The target is a DUF1508 domain-containing protein from Nocardia, and the sequence used here may be just one domain of it. The binder is a nanobody (VHH) of 112 residues.

Target sequence: MAVSGTGAGSGGPLCPADATGGWEPAGTPDAPWLVKDYGEYRGRVTRTAGATCVWRVGRPDGSMLRESSARGVEEAKALADAWVARARGQAEGDRV

Starting nanobody: EVQLVESGGGLVQAGGSLRLSCVASGILLDDAILAWYRQPPGNERDWVATIHGEHTYYADSVKGRFTVSRDNAKNTLYLQMNSLEPEDTATYYCWDLDNEIWGQGTLVTVSS

The predicted pose of the binder on its target:
């Protein structure tokens, strides 16, 4: 995988520049992904074929709560972040 | 049943502005995860922006020019588009994550 096209959301391999907004690089050079620690939740973004990504949110114990596809890294990170923000708000709303 | 209906598209000159609307029924926007996508002529749909509550997220290509917002009382999602460029020409769709429902789209044409 010699072509490093872009960092943010346009396609190409995942690279260190994609690790923004609290997302951190993980995996290996041959199979990179992004991970984000939200505390009670953990997010992961993996590149699939082409520009398509899969994002997932689970708990630190490894249980998965949501997984879906996205057309790029920017979208995948945004959807994971939005999903977690809602999950946190629902937990807080239950106390009110 | 969940429905999303976009409106507000039209012809605008480069450098101009336009506000799109997406009226939702069957869901409340307060807690929905909603997004705008666009499909340029002859191309695939591209992500534009996502909103949940007060949290907003933008594609780099539109940051600083587009603003997504909502009016919960009207159950309506908006996309304010400023400093429009010909490359922004597309059919714009709103979308709901949980129901995976698309609107019918509204065409925006930016002329140079």
């Amino acid at each position: 995988m010699a072509v490093s096209g872009t960092g943010a959301g346009s396609g190409g391999p995942l690279c260190p520049a994609d690790a923004t907004g609290g997302w951190e690089p993980a995996g290996t050079p041959d199979a990179p992904w992004l991970v984000k620690d939200y505390g009670e939740y953990r997010g992961r973004v993996t590149r699939t074929a082409g520009a398509t990504c899969v994002w997932r949110v689970g708990r630190p114990d490894g249980s998965m709560l949501r997984e879906s596809s996205a057309r790029g890294v920017e979208e995948a990170k945004a959807l994971a972040d939005a999903w977690v923000a809602r999950a946190r708000g629902q937990a807080e709303g239950d106390r009110v | 049943e969940v429905q999303l209906v976009e409106s507000g598209g039209g012809l605008v000159q480069a450098g101009g502005s336009l506000r799109l609307s997406c009226v939702a029924s069957g869901i409340l926007l307060d807690d929905a995860i909603l997004a705008w996508y666009r499909q340029p002529p002859g191309n695939e749909r591209d992500w534009v922006a996502t909103i949940h509550g007060e949290h907003t997220y933008y594609a780099d290509s539109v940051k600083g020019r587009f603003t997504v917002s909502r009016d919960n009382a009207k159950n309506t999602l908006y996309l304010q588009m400023n400093s429009l460029e010909p490359e922004d020409t597309a059919t714009y769709y709103c979308w709901d994550l949980d129901n995976e429902i698309w609107g019918q789209g509204t065409l925006v044409t930016v002329s140079s």

The site on the target is mostly helical, running from Glu74 to Gln90. Small and nonpolar residues (Ala78, Leu79, Ala82, Trp83, Ala85) lie among charged ones (Glu74, Glu75, Asp81, Arg86), with strand residues Trp55, Arg66 and Ser68 and loop residue Arg71 alongside. Numbering is sequential along each chain and follows no antibody scheme.

All structures and binding effects here are computed, not measured, and may be mistaken. Each variant changes the nanobody and is compared with the parent, the best design up to that point.

What does Y57R, in CDR2, do to the starting design?

Prediction: Predicted affinity decreases sharply. The binder's Tyr57 lies against the target's Ala78, Asp81 and Ala82, whereas the variant cannot be placed reliably. Arginine might pair with Asp81, but a flexible, charged chain is probably a poor substitute for a flat ring over the alanines.

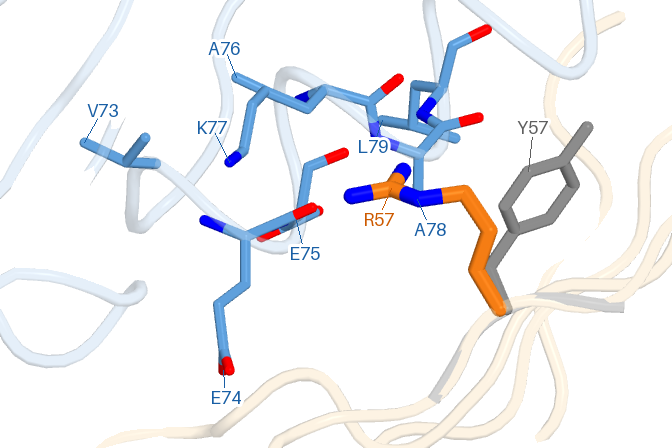
Y57R overlaid on the parent's pose near target residues Glu74 to Leu79, with the old side chain gray, the new one orange and the target's residues blue. Throughout, dashed lines are the polar contacts of just the one model drawn; some don't hold up in repeat predictions, and the text doesn't count them.

How does I33A, in CDR1, fare?

Prediction: There is a large decrease in predicted affinity. The binder's Ile33 nestles against the target's Ala82, Trp83 and Arg86, and with alanine no dependable binding mode emerges. A lone methyl group likely leaves this space unfilled.

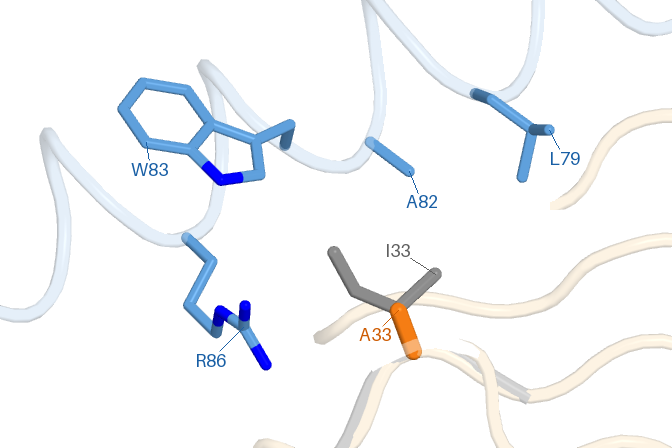
I33A overlaid on the parent's pose, with target residues Leu79, Ala82, Trp83 and Arg86.

What follows from T50R/Y57P/A59L, all in CDR2?

Prediction: Predicted affinity decreases steeply, and the complex becomes uncertain. In the parent, Thr50 grazes the target's Leu79 and Ala82, Ala59 brushes its Glu74, and Tyr57 covers the helix. A charge beside nonpolar residues, a proline in place of the ring, or added bulk at 59 could each be responsible.

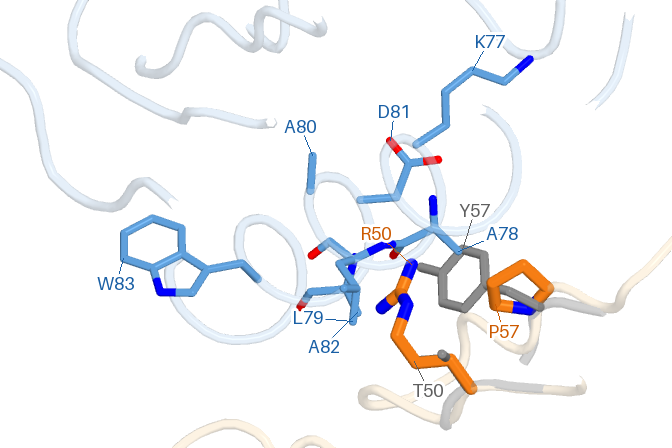
Y57P and T50R overlaid on the parent's pose, with target residues Lys77 to Trp83.

What is the effect of A32K in CDR1?

Prediction: It greatly decreases predicted affinity. The binder's Ala32 only skims the target's Arg86, and the lysine variant finds no convincing position. Lysine may be repelled by that arginine, or be too long to fit.

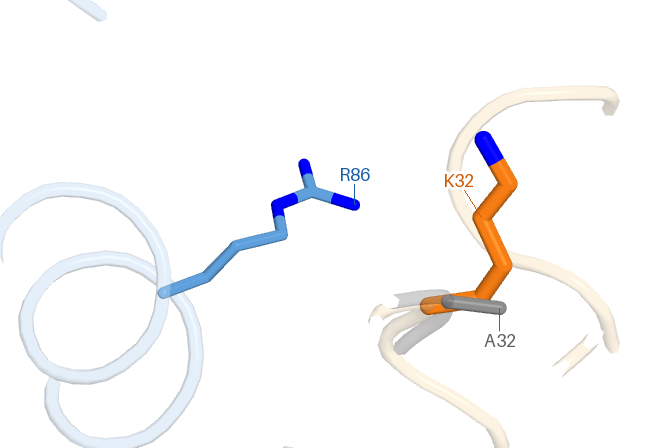
A32K overlaid on the parent's pose, with target residue Arg86.

What happens when CDR1 and CDR3 change together in I33L/D98T?

Prediction: Predicted affinity decreases by a wide margin, with no trustworthy arrangement of the chains. Leucine reshapes the side chain that meets the target's Ala82, Trp83 and Arg86. Threonine removes the charge with which the binder's Asp98 forms salt bridges to Arg66 and Arg86. Either could account for the loss.

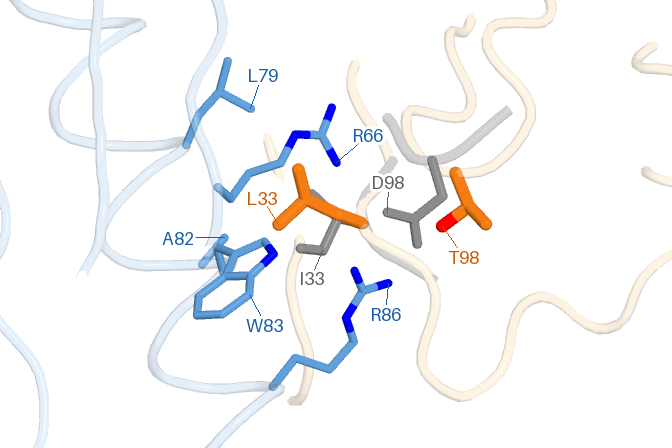
I33L/D98T overlaid on the parent's pose, with target residues Arg66, Leu79, Ala82, Trp83 and Arg86.

What does T50R do on its own?

Prediction: A large decrease in predicted affinity results, and the docking is unresolved. The binder's Thr50 sits just at the edge of the target's Leu79 and Ala82, a nonpolar setting that probably cannot house a long, charged chain. This change could explain the earlier T50R/Y57P/A59L result, though it does not clear the other two.

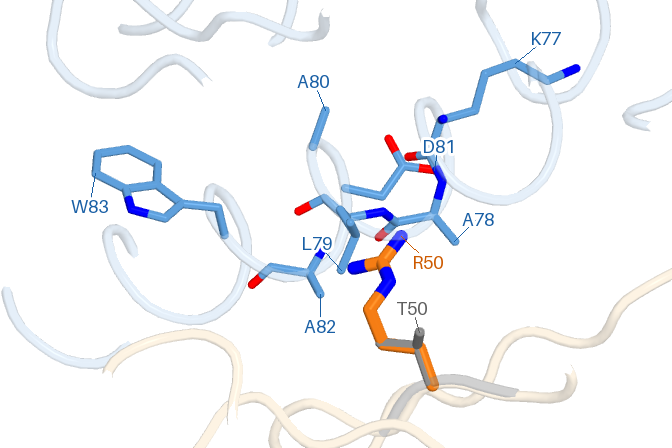
T50R overlaid on the parent's pose, with target residues Lys77 to Trp83.

How does T50L compare with the parent?

Prediction: Predicted affinity increases. Where threonine made only glancing contact, the binder's Leu50 rests firmly against the target's Leu79. Trading a hydroxyl for a longer hydrocarbon chain plausibly closes a gap and buries nonpolar surface. This variant becomes the parent.

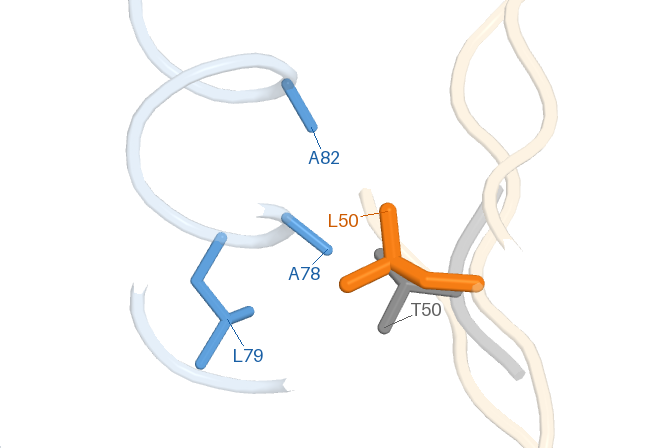
T50L with target residues Ala78, Leu79 and Ala82.

What comes of H55Y/Y57L in CDR2?

Prediction: Predicted affinity decreases heavily. The binder's His55 touches the target's Ala85, and Tyr55 extends that contact to Asp81 and Ala82. Leu57 keeps Ala78 but gives up the contacts Tyr57 made with Asp81 and Ala82, while Leu50 gains Ala78. The same target residues stay covered, so the contacts do not readily explain the loss. Together with Y57R, it suggests that the ring belongs at 57, although H55Y may contribute.

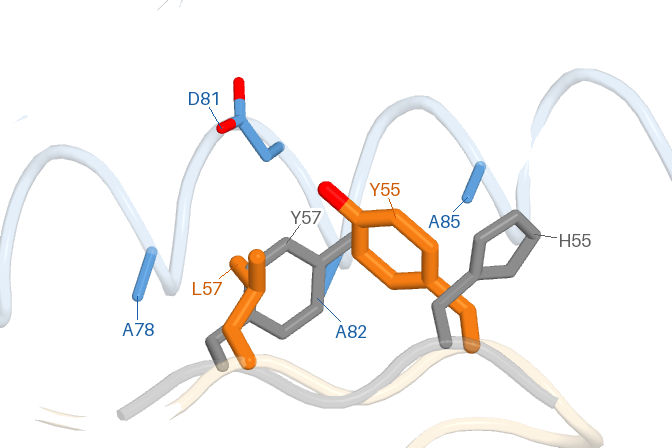
H55Y/Y57L with target residues Ala78, Asp81, Ala82 and Ala85.

Does L97I, in CDR3, make a difference?

Prediction: Predicted affinity decreases. In the current parent, Leu97 touches the target's Trp55, Arg66 and Leu79. Ile97 keeps Trp55 and Arg66 but loses Leu79. Isoleucine branches closer to the backbone, so its shape probably bridges from strand to helix less well.

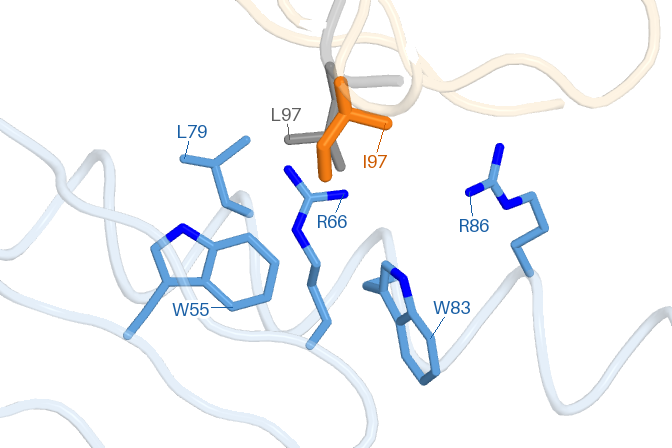
L97I with target residues Trp55, Arg66, Leu79, Trp83 and Arg86.

Where does D31Q/I33V/L97T leave the design?

Prediction: The decrease in predicted affinity is large, and no reliable complex forms in the model. The binder's Asp31 lies against the target's Arg86, hydrogen-bonds to it through the backbone, and also hydrogen-bonds to Gln90. Glutamine removes the charge there, valine shortens the side chain facing Ala82 and Trp83, and threonine puts a small polar group by Trp55 and Leu79. Their effects cannot be separated.

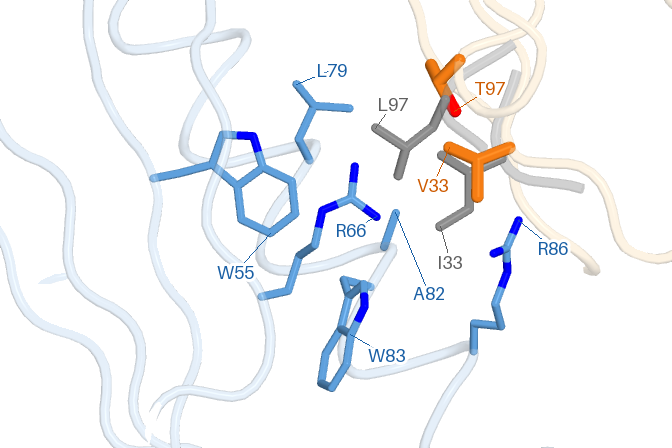
I33V and L97T with target residues Trp55, Arg66, Leu79, Ala82, Trp83 and Arg86.

What about D31L/I33V/L50I?

Prediction: This combination decreases predicted affinity. The binder's Leu31 loses the hydrogen bonds to the target's Arg86 and Gln90 and merely brushes Arg86. Val33 keeps Ala82 and Arg86 but not Trp83, while Ile50 touches Ala78 as well as Leu79. In the framework, Asp60 leaves the target's Glu74, and Asp46 comes near the similarly charged Glu75. The losses in CDR1 are a plausible cause, but no single change can be blamed.

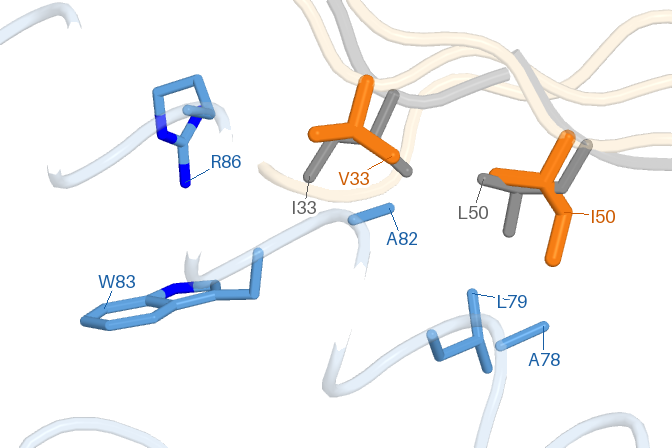
I33V and L50I with target residues Ala78, Leu79, Ala82, Trp83 and Arg86.

How does the design respond to D31E?

Prediction: Predicted affinity is essentially unchanged. The binder's Glu31 keeps the backbone hydrogen bond to the target's Arg86, but loses the close packing against it and the bond to Gln90. Those contacts seem dispensable, perhaps because a negative charge remains near the arginine. The parent keeps Asp31.

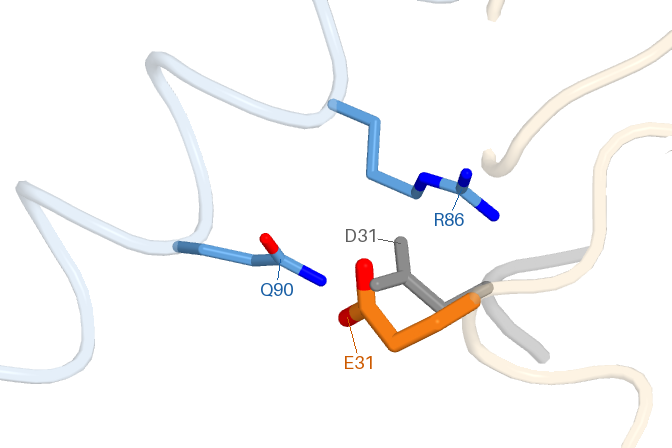
D31E with target residues Arg86 and Gln90.

And D31W, at the same position?

Prediction: Here predicted affinity decreases. The binder's Trp31 retains the backbone bond to the target's Arg86 and leans on Arg86 and Gln90, without a hydrogen bond to the latter. Glutamate also lacks that bond at no clear cost, so the lost charge or added bulk is the likelier cause.

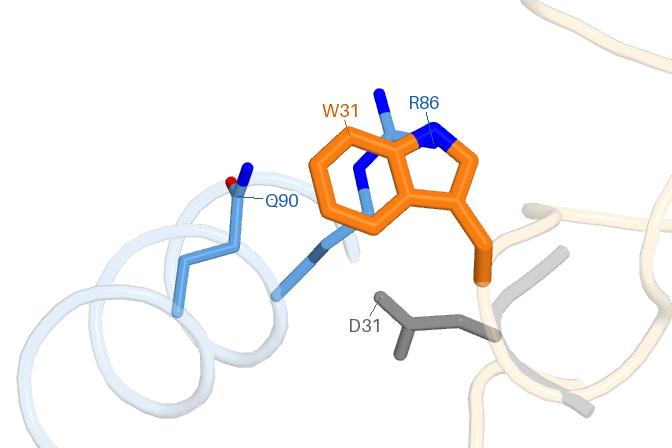
D31W with target residues Arg86 and Gln90.

What is the outcome of I33M?

Prediction: It brings a decrease in predicted affinity. The binder's Met33 keeps the target's Ala82, Trp83 and Arg86 and adds Leu79. Leu50 gains Ala78 and Ala82, but Leu97 loses Trp55. The longer, more flexible chain may unsettle its neighbors, so wider contact need not mean a better fit.

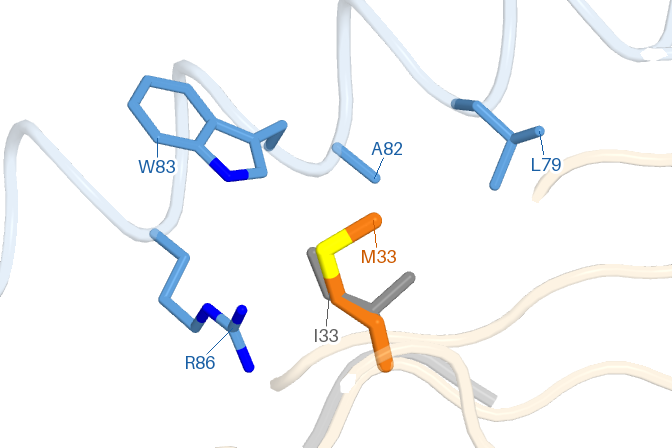
I33M with target residues Leu79, Ala82, Trp83 and Arg86.

What does L29I/H52Y, spanning CDR1 and CDR2, do?

Prediction: Predicted affinity increases. Neither leucine nor isoleucine at binder position 29 makes lasting contact with the target. Tyr52 meets the target's Ala85 and Arg86, as His52 does in the parent. The larger ring may cover them better, or Ile29 may help shape CDR1, but the unchanged contacts cannot settle this. The variant is the new parent.

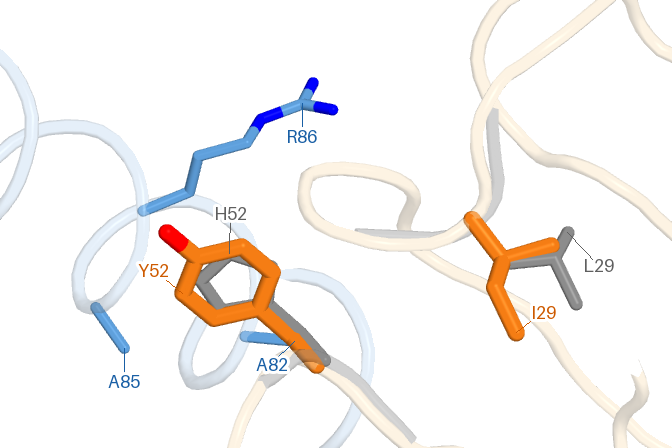
L29I/H52Y with target residues Ala82, Ala85 and Arg86.

How does L50Q, in CDR2, turn out?

Prediction: Predicted affinity decreases markedly. The binder's Leu50 sits against the target's Leu79, and with glutamine the placement becomes unreliable. An amide here would probably be buried without hydrogen-bond partners. Small threonine is tolerated and leucine is favored, while long polar chains appear unsuitable.

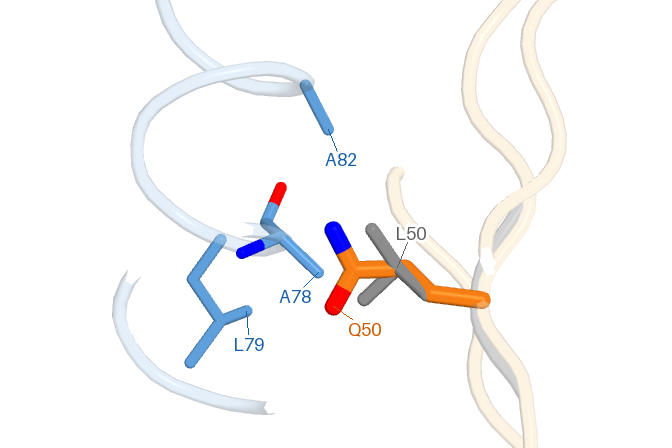
L50Q overlaid on the parent's pose, with target residues Ala78, Leu79 and Ala82.

What results from G53Q/L97F/E100D, in CDR2 and CDR3?

Prediction: There is an increase in predicted affinity. In this parent, Leu97 touches the target's Trp55 and Leu79, and Phe97 adds Arg66. Binder position 53 stays clear of the target, and Asp100 gives up the faint contact of Glu100 with Arg66. Elsewhere, the binder's Ile33 loses Trp83 and its Glu44 loses a salt bridge to Arg71. An aromatic ring suits tryptophan and arginine neighbors, making Phe97 a plausible source of the gain, though it is not tested alone. All three changes are kept.

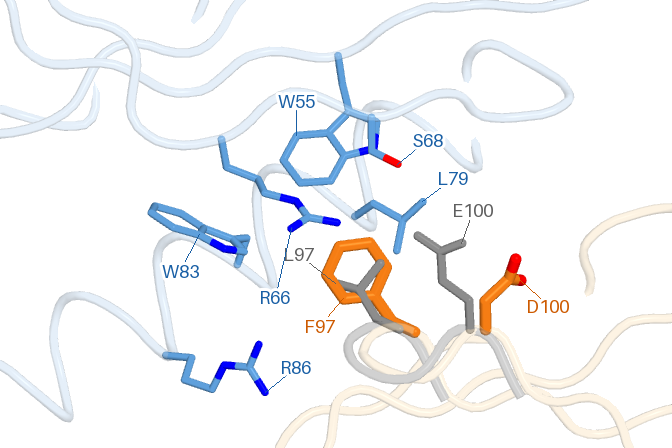
L97F and E100D with target residues Trp55, Arg66, Ser68, Leu79, Trp83 and Arg86.

That variant is the best overall. It carries L29I/T50L/H52Y/G53Q/L97F/E100D, its modelled interface is confident, and its predicted affinity is far higher than that of the starting design.

Final nanobody: EVQLVESGGGLVQAGGSLRLSCVASGILIDDAILAWYRQPPGNERDWVALIYQEHTYYADSVKGRFTVSRDNAKNTLYLQMNSLEPEDTATYYCWDFDNDIWGQGTLVTVSS

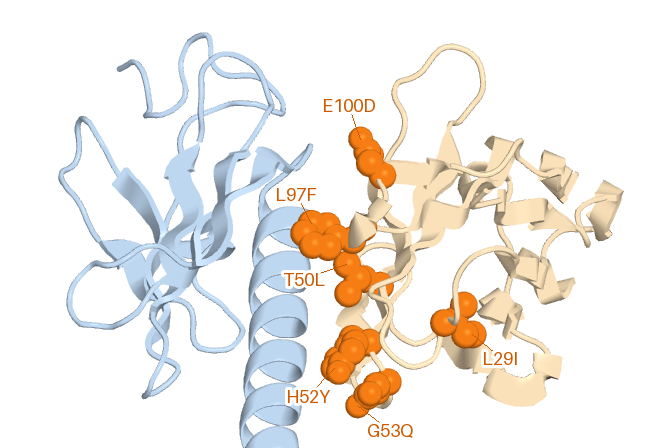
The whole final complex, with the target pale blue, the binder pale orange and the side chains that differ from the start as orange spheres.

The predictions favor a binder that covers the nonpolar face of the target's helix with well-fitted side chains. That means leucine at 50 against Leu79, isoleucine at 33 against Ala82 and Arg86, and tyrosine at 57 across Ala78, Asp81 and Ala82. Phenylalanine at 97, spanning Trp55, Arg66 and Leu79, and tyrosine at 52, over Ala85 and Arg86, are also favored, though only as parts of combined changes.

Around the target's Arg86, the predictions favor an acidic residue at binder position 31, and the final design keeps a salt bridge from Asp98. The binder's Tyr37, Trp47 and Asp60 meet the target around Glu74 and Glu75, and its Trp95 adjoins Leu79, but these positions are never varied.

The changes to avoid, by these predictions, are arginine or glutamine at 50, lysine at 32, tryptophan at 31, alanine or methionine at 33, isoleucine at 97, and loss of the ring at 57.